The target was a SUKH-3 domain-containing protein from Streptomyces.

Target sequence: MDFTSGLTPTTMAALRLAGWFPGRCVDVSSDVQSLEGQGYVPSPVTTDFLASFRGLKIGPAREDGPNFINGEPFFVDAVGVGGRHQDEASVIGSVIGGSWFPVGWWLSYSHVFMRQDGAVAAYANGLIWSLGSTPGEGLDLMVSADRPLICVHAPNGMKPWPK

Starting minibinder: MSKEEILKALRELYEEYKALGVETVEKRDFFRPLLDRLRGASDAVKNLIVVHAMEVIKASGSKGGEMSKEVALKALEEAIKVIKKLD

Predicted complex (target, then binder):
């Protein structure tokens, strides 16, 4: 699956700097089997995403993005996120539908999940952020902050953060 | 978790970080055990701690996914101050 079609030049540069190259395909079969054993439902999209990007620290393009501060890379680490956060994937599914698979860490304290169709969301202590309807849209946002973060869920009394 | 239990957890983490033999840590490796220790705290309290800790980290000029141990200790000190002020 080609996740790089339609990416901005900035995101393509961040991928290459992180160590990505065309045709990169890491064997993720044991990671996916482990996560499936924990109750996650893999899909061709999530599996191919991990095969392309596992282990990469992608971006940011700059510390202060035009729409929010994004001074930390997106770290592709499905096993590290998934082992303790199945409840977070379930909450995302209850709010915006679908089955969500762990993909990595962003902003150090938030966990990134991908739906079976490639939609991307972040979970941070009850807050849910929609990062894009496709993996490429999610990568562009996390690298460049070139559009606002969209909070789709905030528990009662919580102020969405980051702004 | 009670306010006193939260403060105890933060102070224990402070001492653990102070005793580390390394000079830098990954921010993820700071926040993961912090939030694990605070698992019984409300989402609102956990977010308050994260916001204030991140403000310290950003003010330090720490870029990327790493920071100094000294910045981590300052972030824990700020979290303790914020929690002490809660009713």
């Amino acid at each position: 699956m080609d996740f790089t079609s339609g990416l901005t030049p900035t995101t393509m540069a961040a991928l290459r700097l992180a160590g990505w190259f065309p045709g990169r395909c890491v064997d993720v079969s044991s990671d996916v089997q482990s996560l499936e054993g924990q109750g996650y439902v893999p899909s061709p999209v999530t599996t191919d995403f991990l095969a392309s990007f596992r282990g990469l620290k992608i971006g940011p393009a700059r510390e202060d993005g035009p729409n929010f501060i994004n001074g930390e890379p997106f770290f592709v680490d499905a096993v590290g996120v998934g082992g303790r956060h199945q409840d977070e994937a379930s909450v995302i599914g209850s709010v915006i539908g679908g089955s969500w698979f762990p993909v990595g860490w962003w902003l150090s304290y938030s966990h990134v999940f991908m739906r079976q169709d490639g939609a991307v969301a972040a979970y941070a202590n009850g807050l849910i952020w929609s990062l894009g309807s496709t993996p490429g849209e999610g990568l562009d946002l996390m690298v460049s902050a070139d559009r606002p973060l969209i909070c789709v869920h905030a528990p009662n009394g919580m102020k969405p953060w980051p702004k | 978790m009670s306010k006193e239990e939260i403060l105890k957890a933060l102070r224990e983490l402070y001492e653990e970080y102070k005793a580390l033999g390394v000079e830098t840590v990954e921010k993820r490796d700071f926040f993961r055990p912090l939030l694990d220790r605070l698992r019984g705290a409300s989402d609102a309290v956990k977010n308050l701690i994260v916001v204030h800790a991140m403000e310290v980290i950003k003010a330090s000029g720490s870029k990327g996914g790493e920071m100094s141990k000294e910045v981590a200790l300052k972030a824990l000190e700020e979290a303790i101050k914020v929690i002490k002020k809660l009713d």

All structures and mutation effects described here were predicted by computation, not measured.

## Variant 1: position 58

Lys58→Arg, in the binder's third helix, ranked higher than the starting design and was carried forward. The lysine had only grazed target Ile69, whereas arginine lay against it and formed a salt bridge with target Asp64. Its longer reach and flat guanidinium group probably suited this loop. Elsewhere, binder Arg28 gained a salt bridge with target Asp77 and binder Met54 met target Glu72, while binder Glu26 lost its pairing with target Lys57.

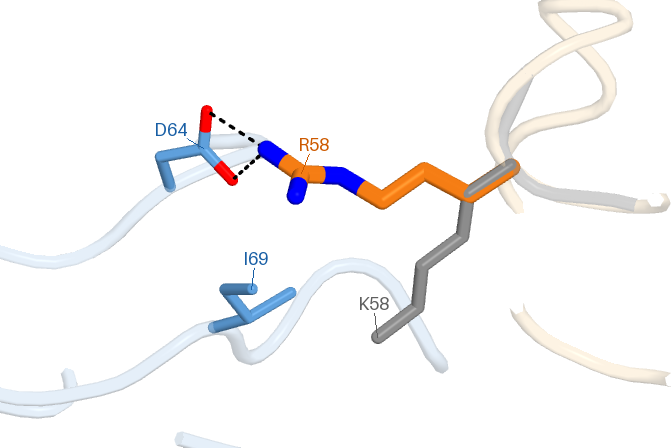
Lys58→Arg beside target Asp64 and Ile69, with the old side chain in gray, the new one in orange and target residues in blue. Throughout, dashed lines are the polar contacts of just the one model drawn; only those that persist from model to model count as bonds in the text.

## Variant 2: position 31

Phe31→Ile, in helix 2, ranked far lower than the best design so far. Both side chains rested on target Ser108 and Tyr109, but a smaller, branched residue may have been a poor substitute for the broad aromatic face. The newly gained contacts of binder Arg28 and Met54 also disappeared.

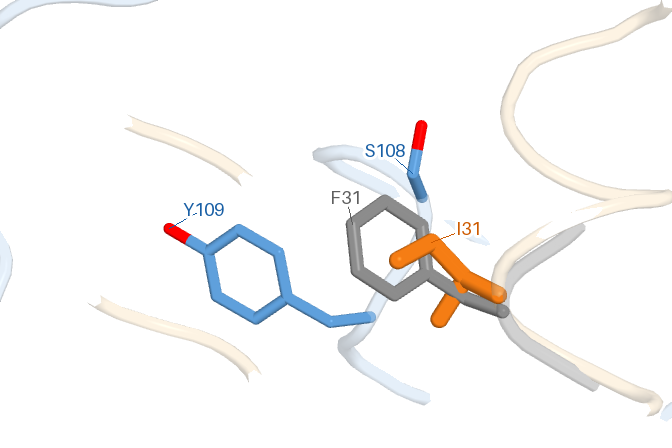
Phe31→Ile with target Ser108 and Tyr109.

## Variant 3: position 46

The charge reversal Lys46→Glu, in helix 3, placed the design far lower. Glutamate sat against target Asn125 just as lysine had, so the local contact did not explain the drop. Farther away, binder Val50 reached target Trp161, while the links from binder Arg28 to target Asp77 and from binder Met54 to target Glu72 were lost.

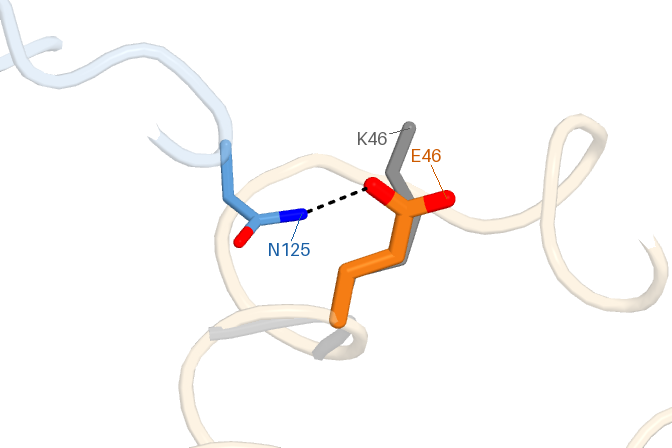
Lys46→Glu next to target Asn125.

## Variant 4: position 28

With Arg28→Tyr in helix 2, the ranking was essentially unchanged, and arginine was retained. It had covered target Phe75, Trp105 and Ser108 and paired with Asp77. Tyrosine kept the Phe75 and Ser108 contacts and hydrogen-bonded to target Lys57, while binder Arg32 took over the Asp77 salt bridge. Gains and losses apparently balanced.

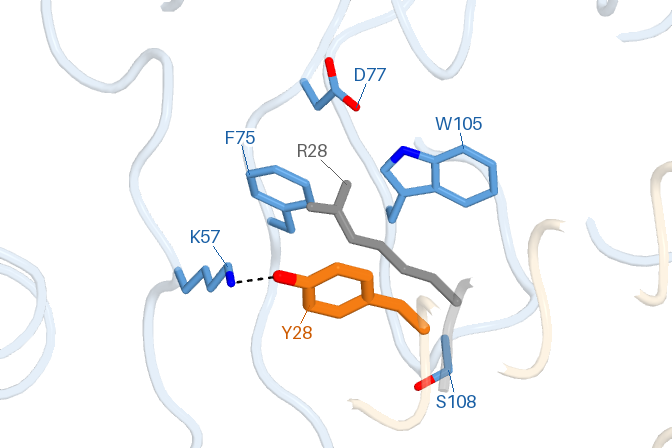
Arg28→Tyr among target Lys57, Phe75, Asp77, Trp105 and Ser108.

## Variant 5: four aromatic residues

Arg28→Tyr + Arg39→Tyr + Val50→Phe + Val51→Trp ranked lower. Tyr28 gave up the salt bridge to target Asp77 and hydrogen-bonded to the backbone of target Pro73. In a binder loop, Tyr39 leaned on target Arg84, removing a close approach of two positive charges. In helix 3, Phe50 and Trp51 met only the valines' existing partners, target Tyr109 and Trp161. Since Tyr28 alone had been neutral, the cost probably arose from the other mutations or from the combination.

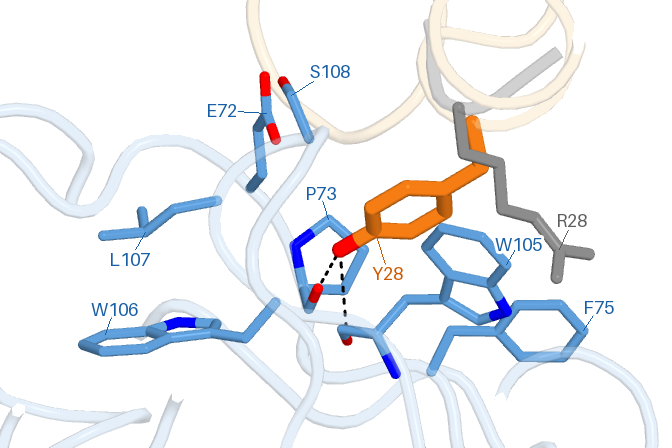
Arg28→Tyr in this variant, with target residues including Pro73, Phe75, Trp105 and Ser108.

## Variant 6: position 32

Arg32→Glu, in helix 2, ranked higher and joined Arg58 in the best design so far. Arginine had simply rested on target Trp105. Glutamate preserved that contact and added a salt bridge with target Arg84 and hydrogen bonds to target His85 and His111. A carboxylate seemed a better match for this patch of positive charge and hydrogen-bond donors.

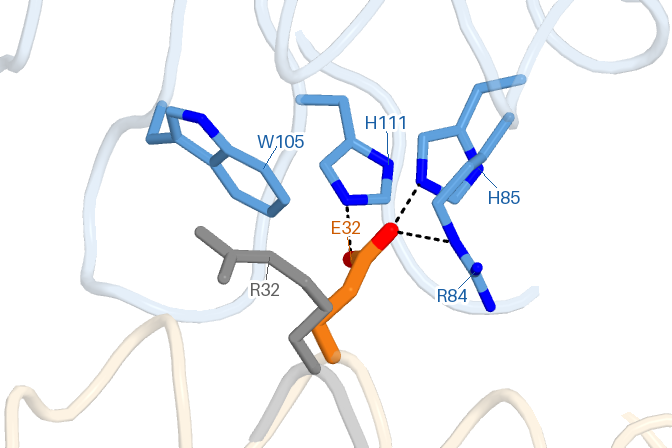
Arg32→Glu with target Arg84, His85, Trp105 and His111.

## Variant 7: position 28

A far lower ranking followed Arg28→Ser. Serine only brushed target Ser108, abandoning arginine's contacts with target Phe75, Trp105 and Asp77. Because uncharged tyrosine had been tolerated here, the loss of a large side chain over the aromatic surface was a likelier cause than the loss of charge.

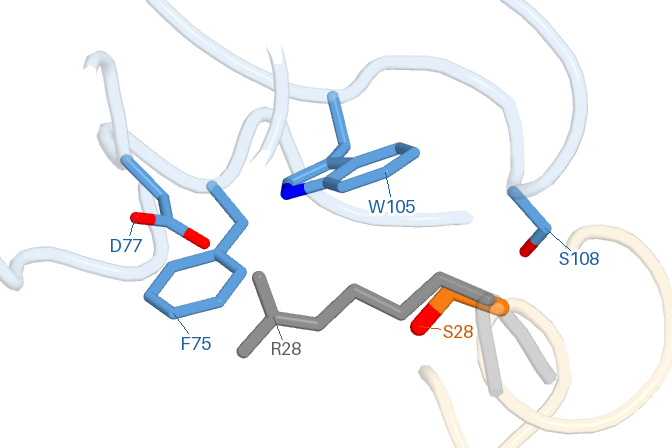
Arg28→Ser with target Phe75, Asp77, Trp105 and Ser108.

## Variant 8: positions 31, 32, 35 and 46

Phe31→Gly + Glu32→Lys + Leu35→Gly + Lys46→Arg ranked far lower. The binder could not be placed reliably, so only the old contacts offered clues. The mutations removed the ring that had lain on target Ser108 and Tyr109 and put a positive charge where glutamate had paired with target Arg84. Two glycines may also have destabilized helix 2. No single cause could be isolated.

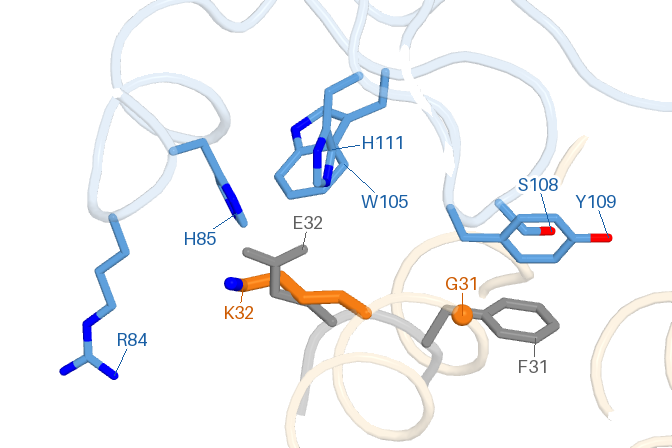
Glu32→Lys and Phe31→Gly with target Arg84, His85, Trp105, Ser108, Tyr109 and His111.

## Variant 9: positions 27, 54, 63 and 65

The combination Lys27→Tyr + Met54→Glu + Lys63→Gly + Gly65→Ile came out far lower, with no dependable arrangement of the complex. Binder Lys27 and Lys63 had formed salt bridges with target Glu72 and Glu63, respectively, and Met54 had touched target Glu72, Tyr109 and Trp161. Removing positive charges and adding a negative one near these glutamates was plausibly unfavorable, although the individual effects remained unknown.

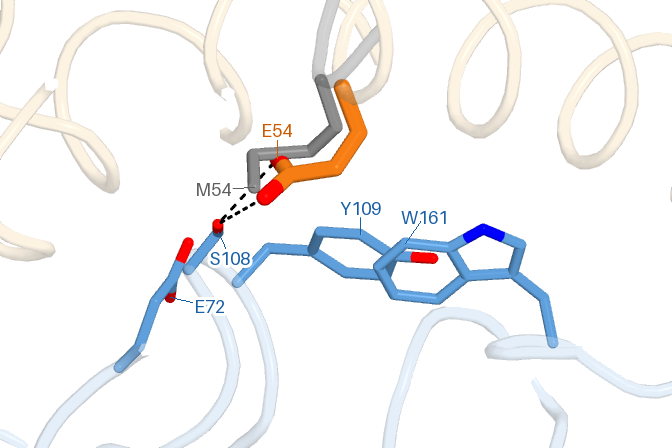
Met54→Glu with target Glu72, Ser108, Tyr109 and Trp161.

## Variant 10: positions 35, 36, 51 and 55

Leu35→Met + Asp36→Pro + Val51→Ile + Glu55→Val ranked lower than the best design so far. Proline erased the salt bridge from binder Asp36 to target Arg84 and may have strained helix 2. Met35 remained peripheral, Ile51 kept valine's contact with target Trp161, and Val55 lost a glancing touch on that ring. Binder Arg28 also left target Asp77 and lay near the like-charged target Lys57. New contacts with target Pro155 and the Asn125 backbone evidently did not compensate.

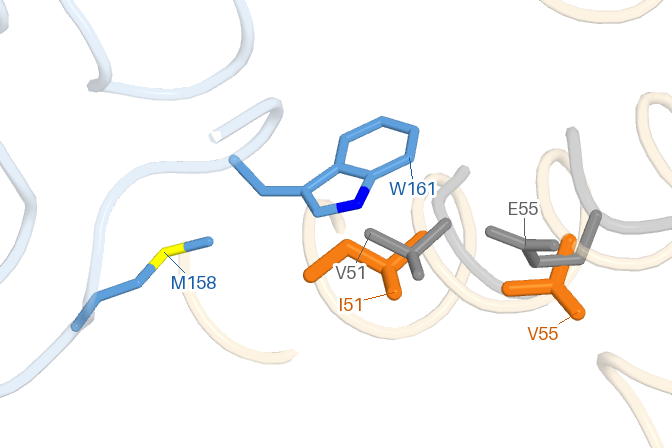
Val51→Ile and Glu55→Val with target Met158 and Trp161.

## Variant 11: positions 47, 50, 52 and 63

With Asn47→Tyr + Val50→Ser + His52→Asn + Lys63→Ser, the design ranked lower. In helix 3, Tyr47 extended beyond asparagine's partner, target Met158, to Asn125, Leu127 and Trp161, hydrogen-bonding to the backbone of the last. Ser50 stayed on target Tyr109 and hydrogen-bonded to Asn125, while position 52 had no lasting contact before or after. These additions may have been outweighed by the loss of valine's nonpolar surface or of the salt bridge from binder Lys63 to target Glu63.

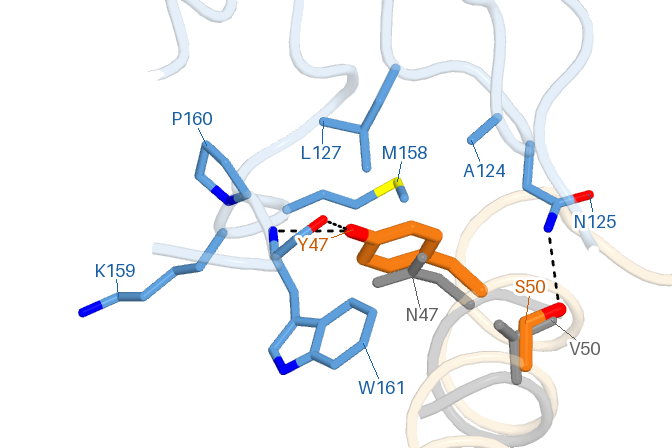
Asn47→Tyr and Val50→Ser with target residues including Asn125, Leu127, Met158 and Trp161.

## Variant 12: positions 46, 47, 50 and 65

Lys46→Arg + Asn47→Gln + Val50→Ile + Gly65→Asp ranked higher, and all four mutations were carried forward. Arg46 turned a simple contact with target Asn125 into a hydrogen bond. Gln47 stayed against target Met158 and hydrogen-bonded to the Lys159 backbone. Ile50 spread from target Tyr109 to Asn125 and Trp161. In the binder's loop, where glycine had made only faint contact, Asp65 formed a salt bridge with target Lys57 and rested on Pro73.

Neighboring binder Gly64 gained a backbone hydrogen bond with target Gly71, although some contacts were lost, including the bridge from binder Arg28 to target Asp77. Modest extensions and a new charge pair probably improved the fit, but the credit belonged to the set as a whole.

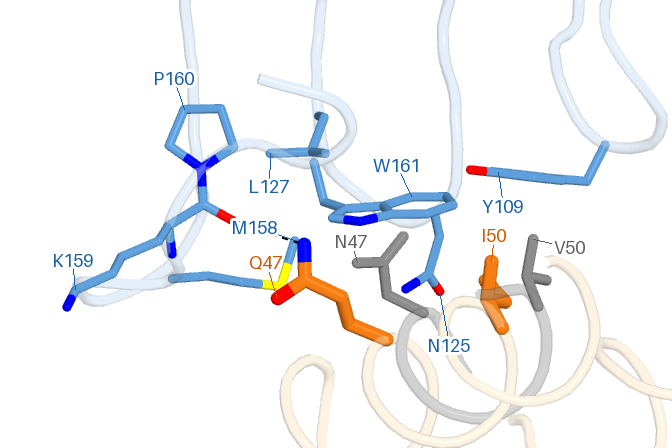
Asn47→Gln and Val50→Ile with target residues including Tyr109, Asn125, Met158, Lys159 and Trp161.

## Variant 13: position 27

Lys27→His, in helix 2, ranked far lower. Histidine still touched target Glu72 and Ser108 and hydrogen-bonded to both, but lysine's salt bridge with Glu72 was gone. Histidine is mostly uncharged at neutral pH, so the result suggested that a positive charge mattered here. Binder Gln47 also shifted its hydrogen bond from target Lys159 to Asn125, and binder Glu26 paired again with target Lys57.

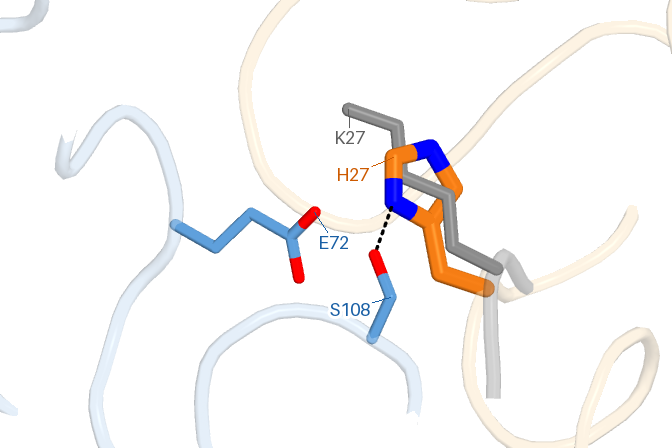
Lys27→His beside target Glu72 and Ser108.

## Variant 14: positions 32, 43, 46 and 58

Together, Glu32→Gln + Asp43→Asn + Arg46→Leu + Arg58→His sent the ranking far lower and left the binder's position uncertain. Glutamine lacked the charge that had paired with target Arg84, and leucine's side chain could not hydrogen-bond to target Asn125. Either loss may have contributed, as may the replacement of Asp43 and Arg58, which had rested on target Pro155 and Ile69.

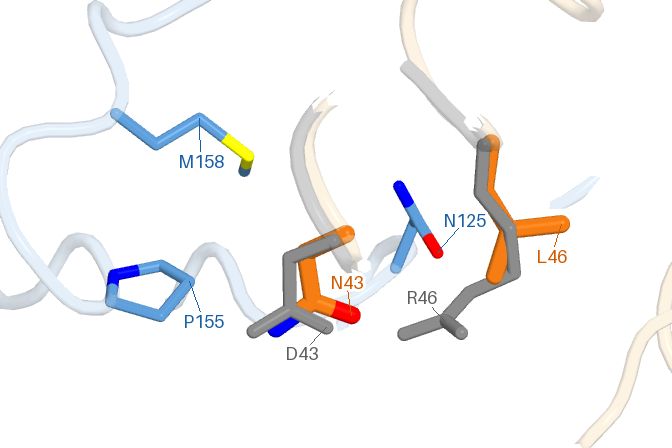
Asp43→Asn and Arg46→Leu, superimposed on the earlier design's pose, with target Asn125, Pro155 and Met158.

## Variant 15: position 58

Arg58→Trp ranked lower. Arginine by then no longer paired with target Asp64 but still lay on Ile69. Tryptophan kept that contact and added target Trp161, while binder Lys27 slipped off target Ser108. These changes did not clearly account for the result.

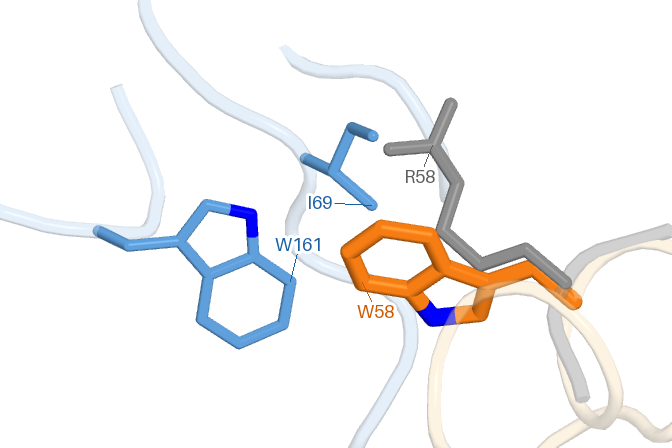
Arg58→Trp with target Ile69 and Trp161.

## What the predictions favored

Variant 12 was the best design overall, carrying Arg32→Glu + Lys46→Arg + Asn47→Gln + Val50→Ile + Lys58→Arg + Gly65→Asp. It ranked far higher than the start, and its interface was predicted with confidence.

Final sequence: MSKEEILKALRELYEEYKALGVETVEKRDFFEPLLDRLRGASDAVRQLIIVHAMEVIRASGSKGDEMSKEVALKALEEAIKVIKKLD

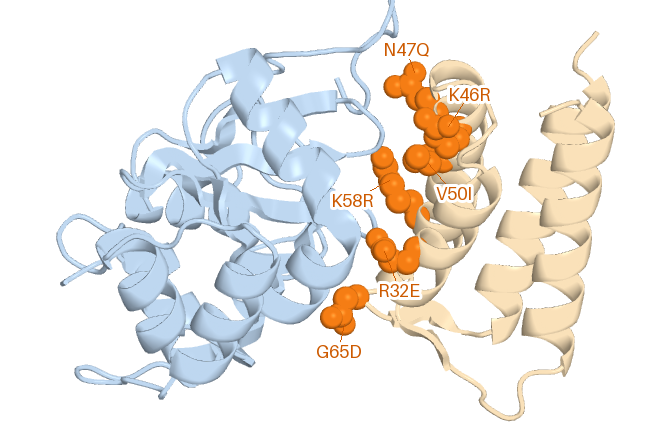
The final complex, with the target in pale blue, the binder in pale orange and side chains that differ from the start as orange spheres.

The clearest preferences, supported by single mutations, lay along binder helix 2. The predictions favored a positive charge at 27 for target Glu72, a large side chain at 28 over target Phe75, an aromatic ring at 31 against target Ser108 and Tyr109, and a carboxylate at 32 for target Arg84, His85 and His111.

On helix 3, they favored a basic residue at 46 beside target Asn125, and arginine over lysine or tryptophan at 58 beside target Ile69. Medium-sized nonpolar residues at 50, 51 and 54 covered target Trp161, Gln47 reached the backbone of target Lys159, and the loop's Asp65 paired with target Lys57, although these positions were tested only in combinations.

The changes to avoid were removing the charge at 27, truncating 28, replacing the ring at 31 and reversing the favored charges at 32 or 46. Glycine or proline in helix 2 appeared only in lower-ranked combinations. Extra contacts from bulky aromatic residues on helix 3 were not enough to raise the ranking.